Engineer: The target is a DNA packaging protein, with this sequence: MQLTAEELKLLKKHCKIDHNSEDDLLEIYYSWAFHEIASAVTDEPSKYIDWFKSHPLFARATYPLASYYFENRIAYLDRDLSLAPHMVLSTVHKLRGSFEQFLESENDEI

The starting design is a 73-residue minibinder: SAEEEKARGDAIFLAKMILALIERAGLEEDPLGQKFRRIAERLRRRPSAEVFEELKVLYKEVEARVEEKERQQ

This is the structural model for those sequences.
Amino acid sequence: MQLTAEELKLLKKHCKIDHNSEDDLLEIYYSWAFHEIASAVTDEPSKYIDWFKSHPLFARATYPLASYYFENRIAYLDRDLSLAPHMVLSTVHKLRGSFEQFLESENDEI
Amino acid sequence: SAEEEKARGDAIFLAKMILALIERAGLEEDPLGQKFRRIAERLRRRPSAEVFEELKVLYKEVEARVEEKERQQ
């Protein structure tokens, strides 16, 4: 997933990075965090990218999760989502409810 | 060194992410899935900066294919 310059700047701020040498890798970690959260909400996360990116709760979970992956990317560390920040799991729960309401509103436009 | 261990960890992590996307989207027989298997074999034999760069490019290609496939449903 390509990030806008503004999104990448925000991600770097979250990771406390002030250089450009790892921009490609940062985009990949964001994309992975995006898919981990969005696929926990729906089977079609790529269909609703704009909804997820526009939702404040999604952004609040995605950037910390991507930063967590960036900080814990050593091969011998166990990579388990149960070790992720607790707000990620609670945010997934809330996002499921909001997403169901969004889908109902789309169906009402018929 | 710490830098080398970090780079190896990044390559392994990236390969696992690509594999997960391939399996979720059923791309095992797609040309990108075949390309992944060749690159992953090279990674297992000897990690290198070249293999790491190829994996970064491949991740973006696989992600784009998955997004395209999901939008066509």
């Amino acid at each position: 997933m390509q990030l806008t310059a503004e999104e990448l700047k925000l991600l770097k701020k979250h990771c406390k990075i002030d250089h450009n040498s790892e921009d490609d890798l940062l985009e990949i970690y964001y994309s992975w965090a995006f898919h981990e959260i969005a696929s926990a909400v729906t089977d079609e996360p790529s269909k609703y990218i704009d909804w997820f990116k526009s939702h404040p709760l999604f952004a609040r979970a995605t950037y910390p999760l991507a930063s967590y992956y960036f900080e814990n990317r050593i091969a011998y560390l166990d990579r388990d989502l149960s070790l992720a920040p607790h707000m990620v799991l609670s945010t997934v729960h809330k996002l499921r409810g909001s997403f169901e309401q969004f889908l109902e509103s789309e169906n009402d436009e018929i | 060194s710490a830098e080398e261990e970090k780079a190896r960890g990044d390559a392994i992590f990236l390969a696992k992410m690509i594999l997960a996307l391939i399996e979720r989207a059923g791309l095992e027989e797609d040309p990108l899935g075949q390309k992944f298997r060749r690159i992953a074999e090279r990674l297992r034999r000897r990690p290198s900066a070249e293999v790491f760069e190829e994996l970064k490019v491949l991740y973006k290609e696989v992600e784009a294919r998955v997004e395209e496939k999901e939008r066509q449903q």

How does it sit on the target?

Analyst: All structures and binding outcomes here are computed, not measured. On binder helix 1, D10 and R24 form salt bridges with target R73 and E36, while F13 and M17 lie against target aromatics Y29, Y69 and W32. On helix 3, Y59 rests on target I28 and S31, and E63, E67 and E70 reach target M1, H35 and S46.

Engineer: What comes of A to S at position 25 with E to Y at position 63?

Analyst: Predicted affinity increases, making this the incumbent. Position 25 makes no lasting contact either way. E63 hydrogen-bonds to target M1, S31 and H35; Y63 lies against all three and bonds to the S31 backbone. Binder Y59 gains hydrogen bonds too. The ring's broader surface may help, though neither substitution is isolated.

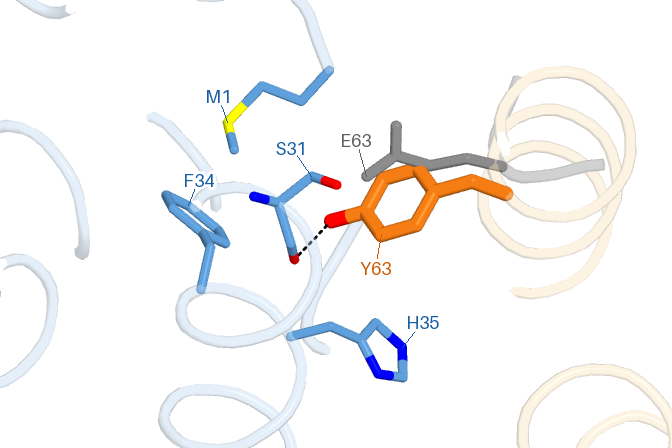
E to Y at position 63, old side chain gray and new orange, with target M1, S31, F34 and H35 in blue. Dashes in these pictures mark polar contacts in a single prediction; the text follows the consensus of the predictions, so the two can differ.

Engineer: And A to Y at position 20 with Y to I at position 63?

Analyst: The pair is a poorer predicted binder. Either residue at 20 touches target W32, but I63 only grazes target S31 and H35 and lacks tyrosine's hydrogen bond. Binder R24 also loses its salt bridge, so both substitutions could contribute.

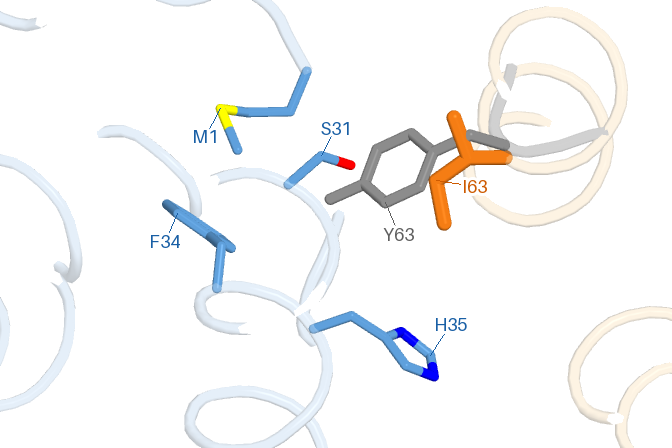
Y to I at position 63, with target M1, S31, F34 and H35.

Engineer: What about E to T at position 67?

Analyst: It underperforms in silico. E67 touches target M1 and S46 and hydrogen-bonds to the M1 backbone. Threonine just brushes target S46 and I49, perhaps because it is too short.

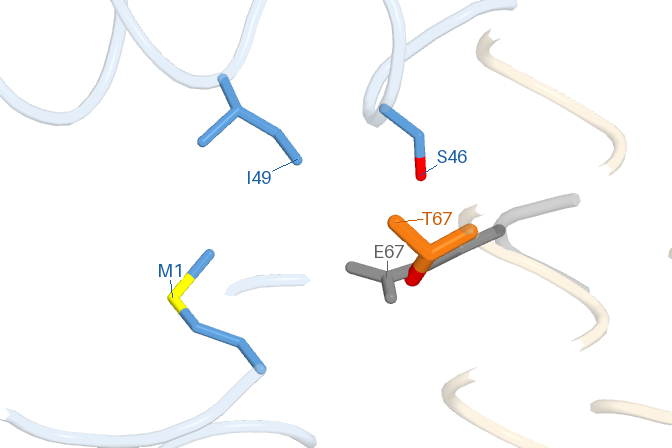
E to T at position 67, near target M1, S46 and I49.

Engineer: The next step combines K to R at position 56, Y to K at position 63 and E to L at position 70.

Analyst: That design is much less likely to bind, by the model, and cannot be placed reliably. In the incumbent, K56 pairs with target D24, and E70 hydrogen-bonds to target H35 and S46. Losing E70's bonds along with the Y63 ring is a plausible cause.

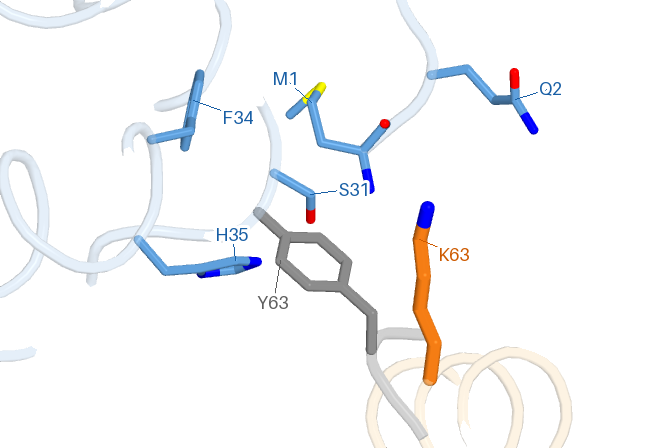
Y to K at position 63, with target M1, S31, F34 and H35.

Engineer: How does M to Y at position 17 fare?

Analyst: Predicted affinity decreases sharply, and no dependable pose emerges. Flexible M17 fits against target Y29 and W32, where a rigid ring may be too bulky.

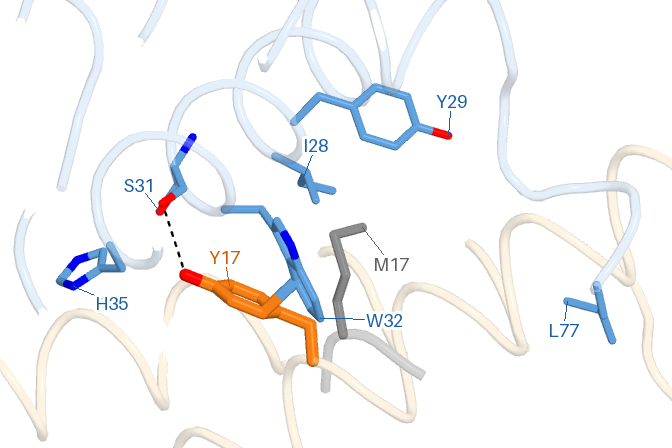
M to Y at position 17, among target I28, Y29 and W32.

Engineer: And K to V at position 6 with E to D at position 67?

Analyst: They come out far behind in the prediction, with the placement uncertain. Valine cannot keep K6's salt bridge to target E22, and aspartate may fall short of target M1. Their effects cannot be separated.

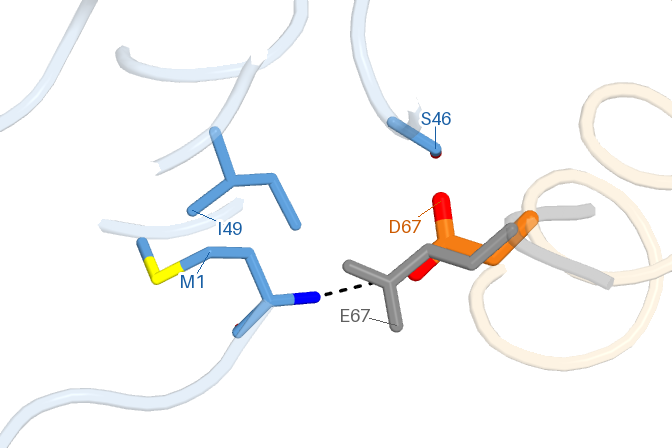
E to D at position 67, near target M1, S46 and I49.

Engineer: What does R to Y at position 71 do?

Analyst: Predicted affinity is about unchanged, so the incumbent stays. Contact with target S46 gives way to contact with K47, and binder E67 lets go of target M1, apparently an even trade.

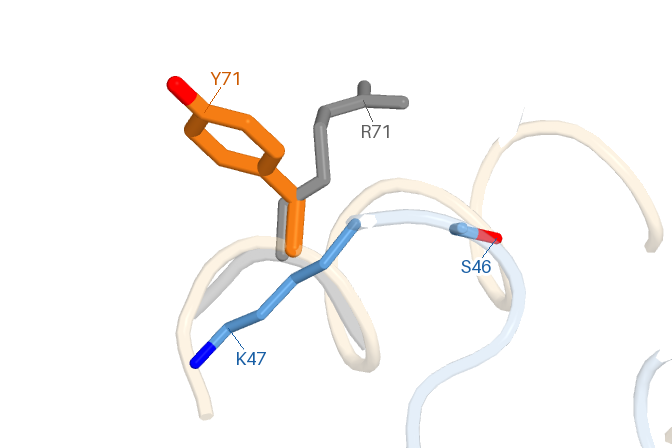
R to Y at position 71, beside target S46 and K47.

Engineer: And D to W at position 10?

Analyst: It is a far poorer predicted binder, without a trustworthy pose. D10 forms a salt bridge with target R73, though it also sits near negatively charged target E22. Tryptophan probably overfills that space.

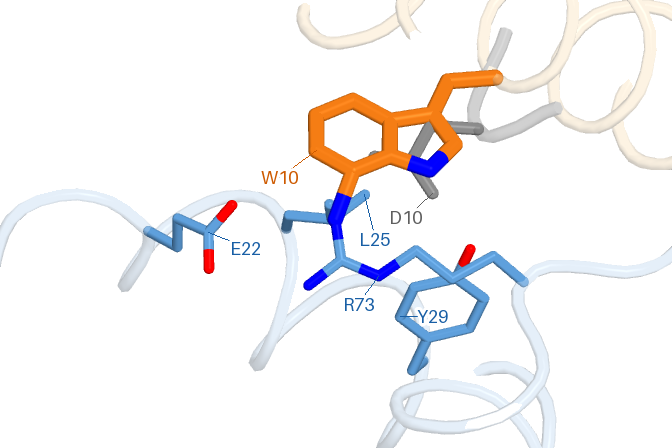
D to W at position 10, with target E22, L25, Y29 and R73.

Engineer: What about M to K at position 17?

Analyst: This underperforms badly in silico, and the model finds no convincing arrangement. Lysine would put a charge where methionine meets target Y29 and W32. Together with the tyrosine result, that suggests a need for a flexible, nonpolar side chain.

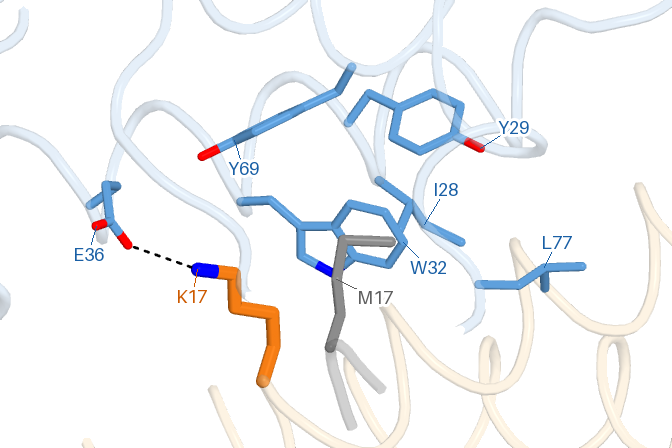
M to K at position 17, among target Y29, W32 and E36.

Engineer: Next come D to F at position 10, R to K at position 24 and V to Y at position 66.

Analyst: Predicted affinity decreases greatly, leaving the new contacts unknown. Binder D10 and R24 each hold a salt bridge in the incumbent, while V66 hardly reaches target H35. Bulk at 10 may again be a problem, but the other substitutions could matter too.

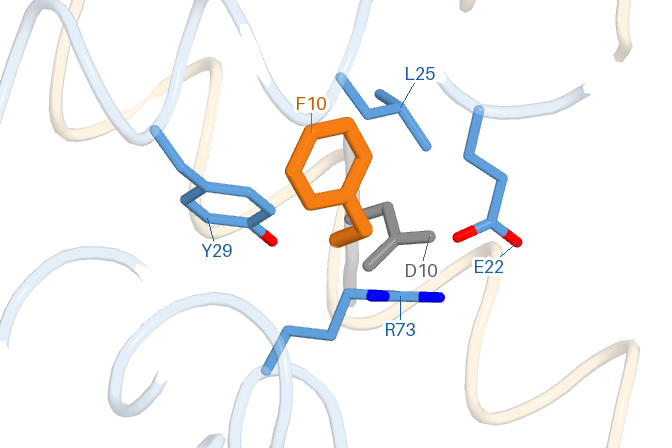
D to F at position 10, with target E22, L25, Y29 and R73.

Engineer: And R to D at position 24, alone?

Analyst: By the model, it is less likely to bind. R24 lies on target W32 and pairs with E36. Aspartate loses both contacts and only skims target H35, presumably because a short, negative side chain is ill suited to the nearby glutamate.

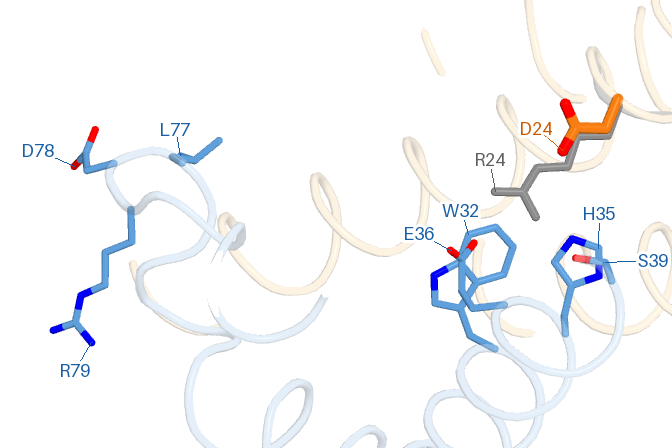
R to D at position 24, near target W32, H35 and E36.

Engineer: How about K to Y at position 16 with E to K at position 53?

Analyst: The prediction puts them about level with the incumbent, and neither is kept. Position 16 swaps target L77 for Y76. K53 removes a like-charge pairing with target D24 but finds no stable partner.

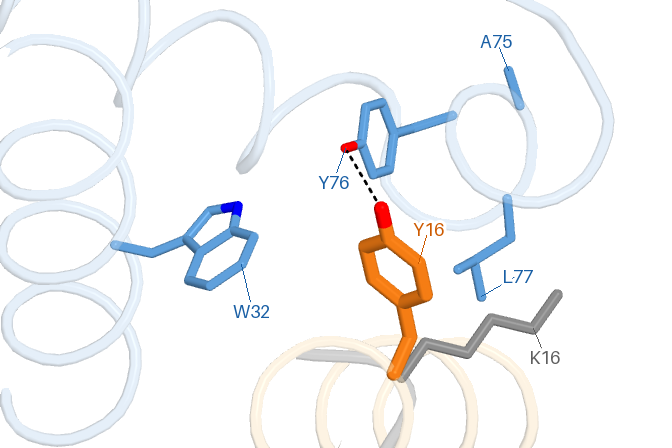
K to Y at position 16, with target W32, Y76 and L77.

Engineer: And D to N at position 10 with F to Q at position 13?

Analyst: This step comes out far behind in the prediction and yields no reliable complex. F13 nestles among target Y29, Y69, R73 and L77, a patch that polar glutamine probably covers poorly. Asparagine also removes D10's charge, so the cause is not isolated.

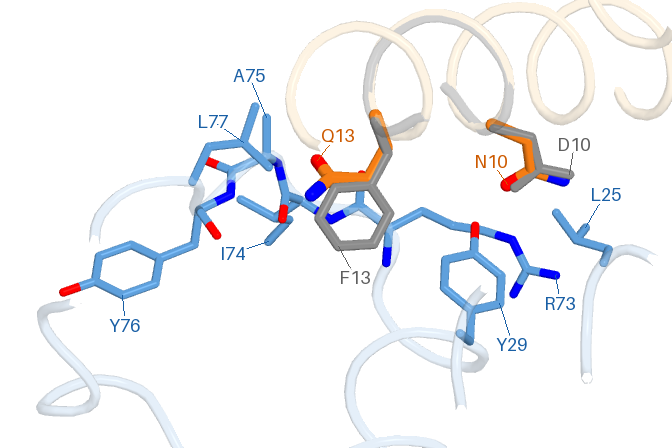
F to Q at position 13 and D to N at position 10, laid onto the earlier design's pose, with target Y29, R73 and L77.

Engineer: What happens with E to W at position 70?

Analyst: The design becomes much less likely to bind, by the model, and its pose is unresolved. E70 hydrogen-bonds to target H35 and to both the side chain and backbone of S46. Tryptophan presumably cannot reproduce that network.

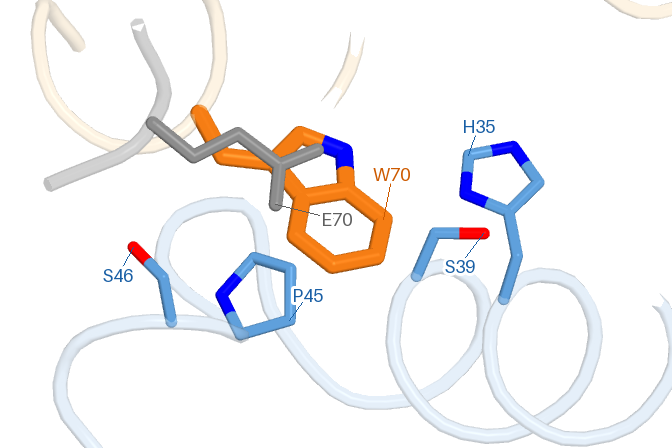
E to W at position 70, near target H35, P45 and S46.

Engineer: And D to S at position 10?

Analyst: It outperforms the incumbent in silico and replaces it. Serine only lightly touches target Y29 and R73. The salt bridge to R73 goes, as does binder K6's to target E22, but so does D10's like-charge approach to E22. Relieving that repulsion without adding bulk may outweigh the losses.

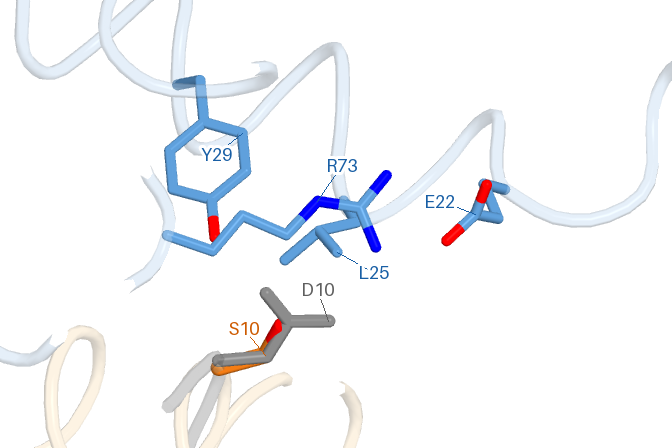
D to S at position 10, with target E22, L25, Y29 and R73.

Engineer: What about K to G at position 56, Y to R at position 63 and E to R at position 70?

Analyst: Together they give a far poorer predicted binder with no clear placement. Glycine gives up K56's contacts with target D24 and I28 and may loosen the helix, while the arginines replace two partners of target H35. Any of these could be responsible.

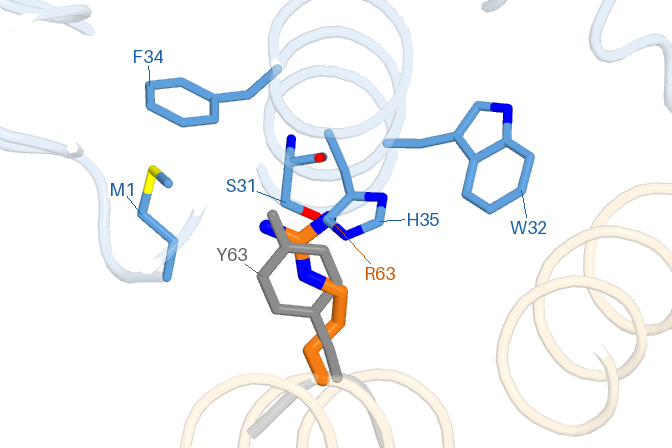
Y to R at position 63, laid onto the earlier design's pose, with target M1, S31 and H35.

Engineer: And I to V at position 12, F to M at position 52 and Y to I at position 59?

Analyst: Predicted affinity decreases steeply, and the geometry is uncertain. I12 has no persistent contact, F52 rests on target L25, and Y59 hydrogen-bonds to target S31 and the backbone of I28 and W32. Isoleucine's side chain cannot make those bonds, which may be part of the cause.

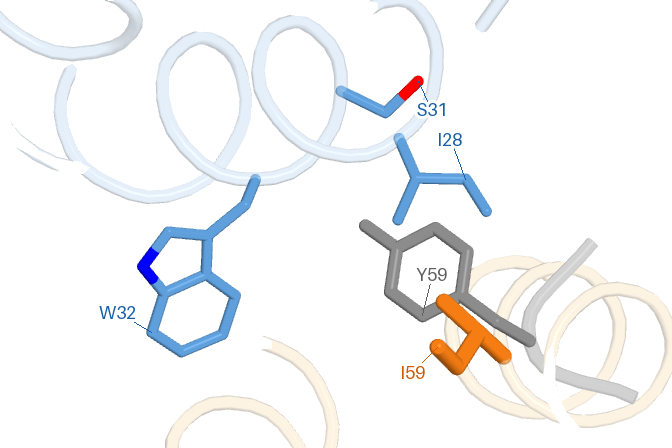
Y to I at position 59, beside target I28, S31 and W32.

Engineer: How do F to Q at position 13 and E to F at position 53 fare?

Analyst: They underperform heavily in silico, with no credible pose. E53 merely sits near the like-charged target D24, whereas F13 is surrounded by partners. Both designs carrying Q13 fall far behind, which points to the lost ring, though neither changes it alone.

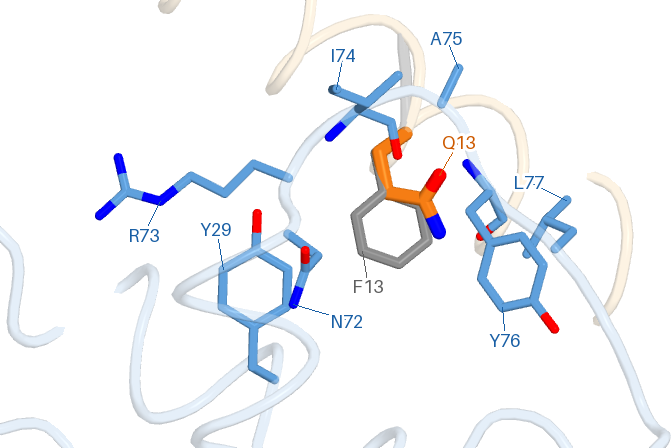
F to Q at position 13, laid onto the earlier design's pose, with target Y29, R73, Y76 and L77.

Engineer: And E to L at position 5, L to V at position 14 and L to E at position 19?

Analyst: This step comes out ahead in the prediction and becomes the incumbent. Unlike E5, L5 settles against target I74. V14 retains only faint contact with target L25 and I28, and position 19 has no steady partner before or after. Binder A20 also gains contact with target W32. The added nonpolar contact may help, but no single substitution can take the credit.

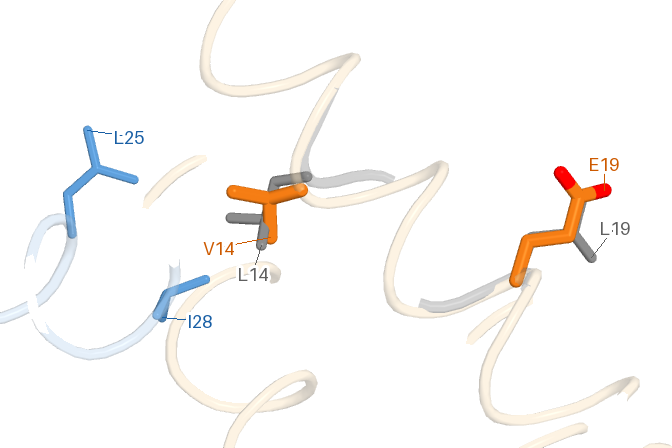
L to V at position 14 and L to E at position 19, with target L25 and I28.

Engineer: Which design is best overall?

Analyst: That incumbent, a far better predicted binder than the start, with a confidently modelled interface. It carries L5, S10, V14, E19, S25 and Y63: SAEELKARGSAIFVAKMIEALIERSGLEEDPLGQKFRRIAERLRRRPSAEVFEELKVLYKEVYARVEEKERQQ

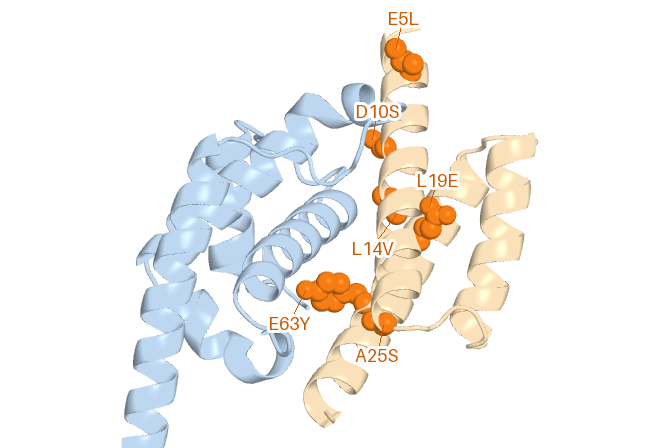
The whole final complex, target pale blue and binder pale orange, with side chains that differ from the start as orange spheres.

Engineer: So what does this target want from a binder?

Analyst: On helix 1, the predictions favor an aromatic ring at 13 and a flexible nonpolar side chain at 17, covering the patch around target Y29 and W32. They prefer a small, neutral residue at 10 and a long, positive one at 24, facing target E36. Leucine at 5 may add useful contact with target I74.

On helix 3, they favor tyrosines at 59 and 63, combining ring contact with hydrogen bonds around target S31, and lysine at 56 opposite target D24, although that evidence comes from combined substitutions. Glutamate is preferred at 67 and at 70, where it bonds to target H35 and S46.

The predictions argue against bulk at 10, 17 or 70, charge at 17, an acid at 24 and a shorter side chain at 67, and probably against removing the rings at 13, 59 and 63.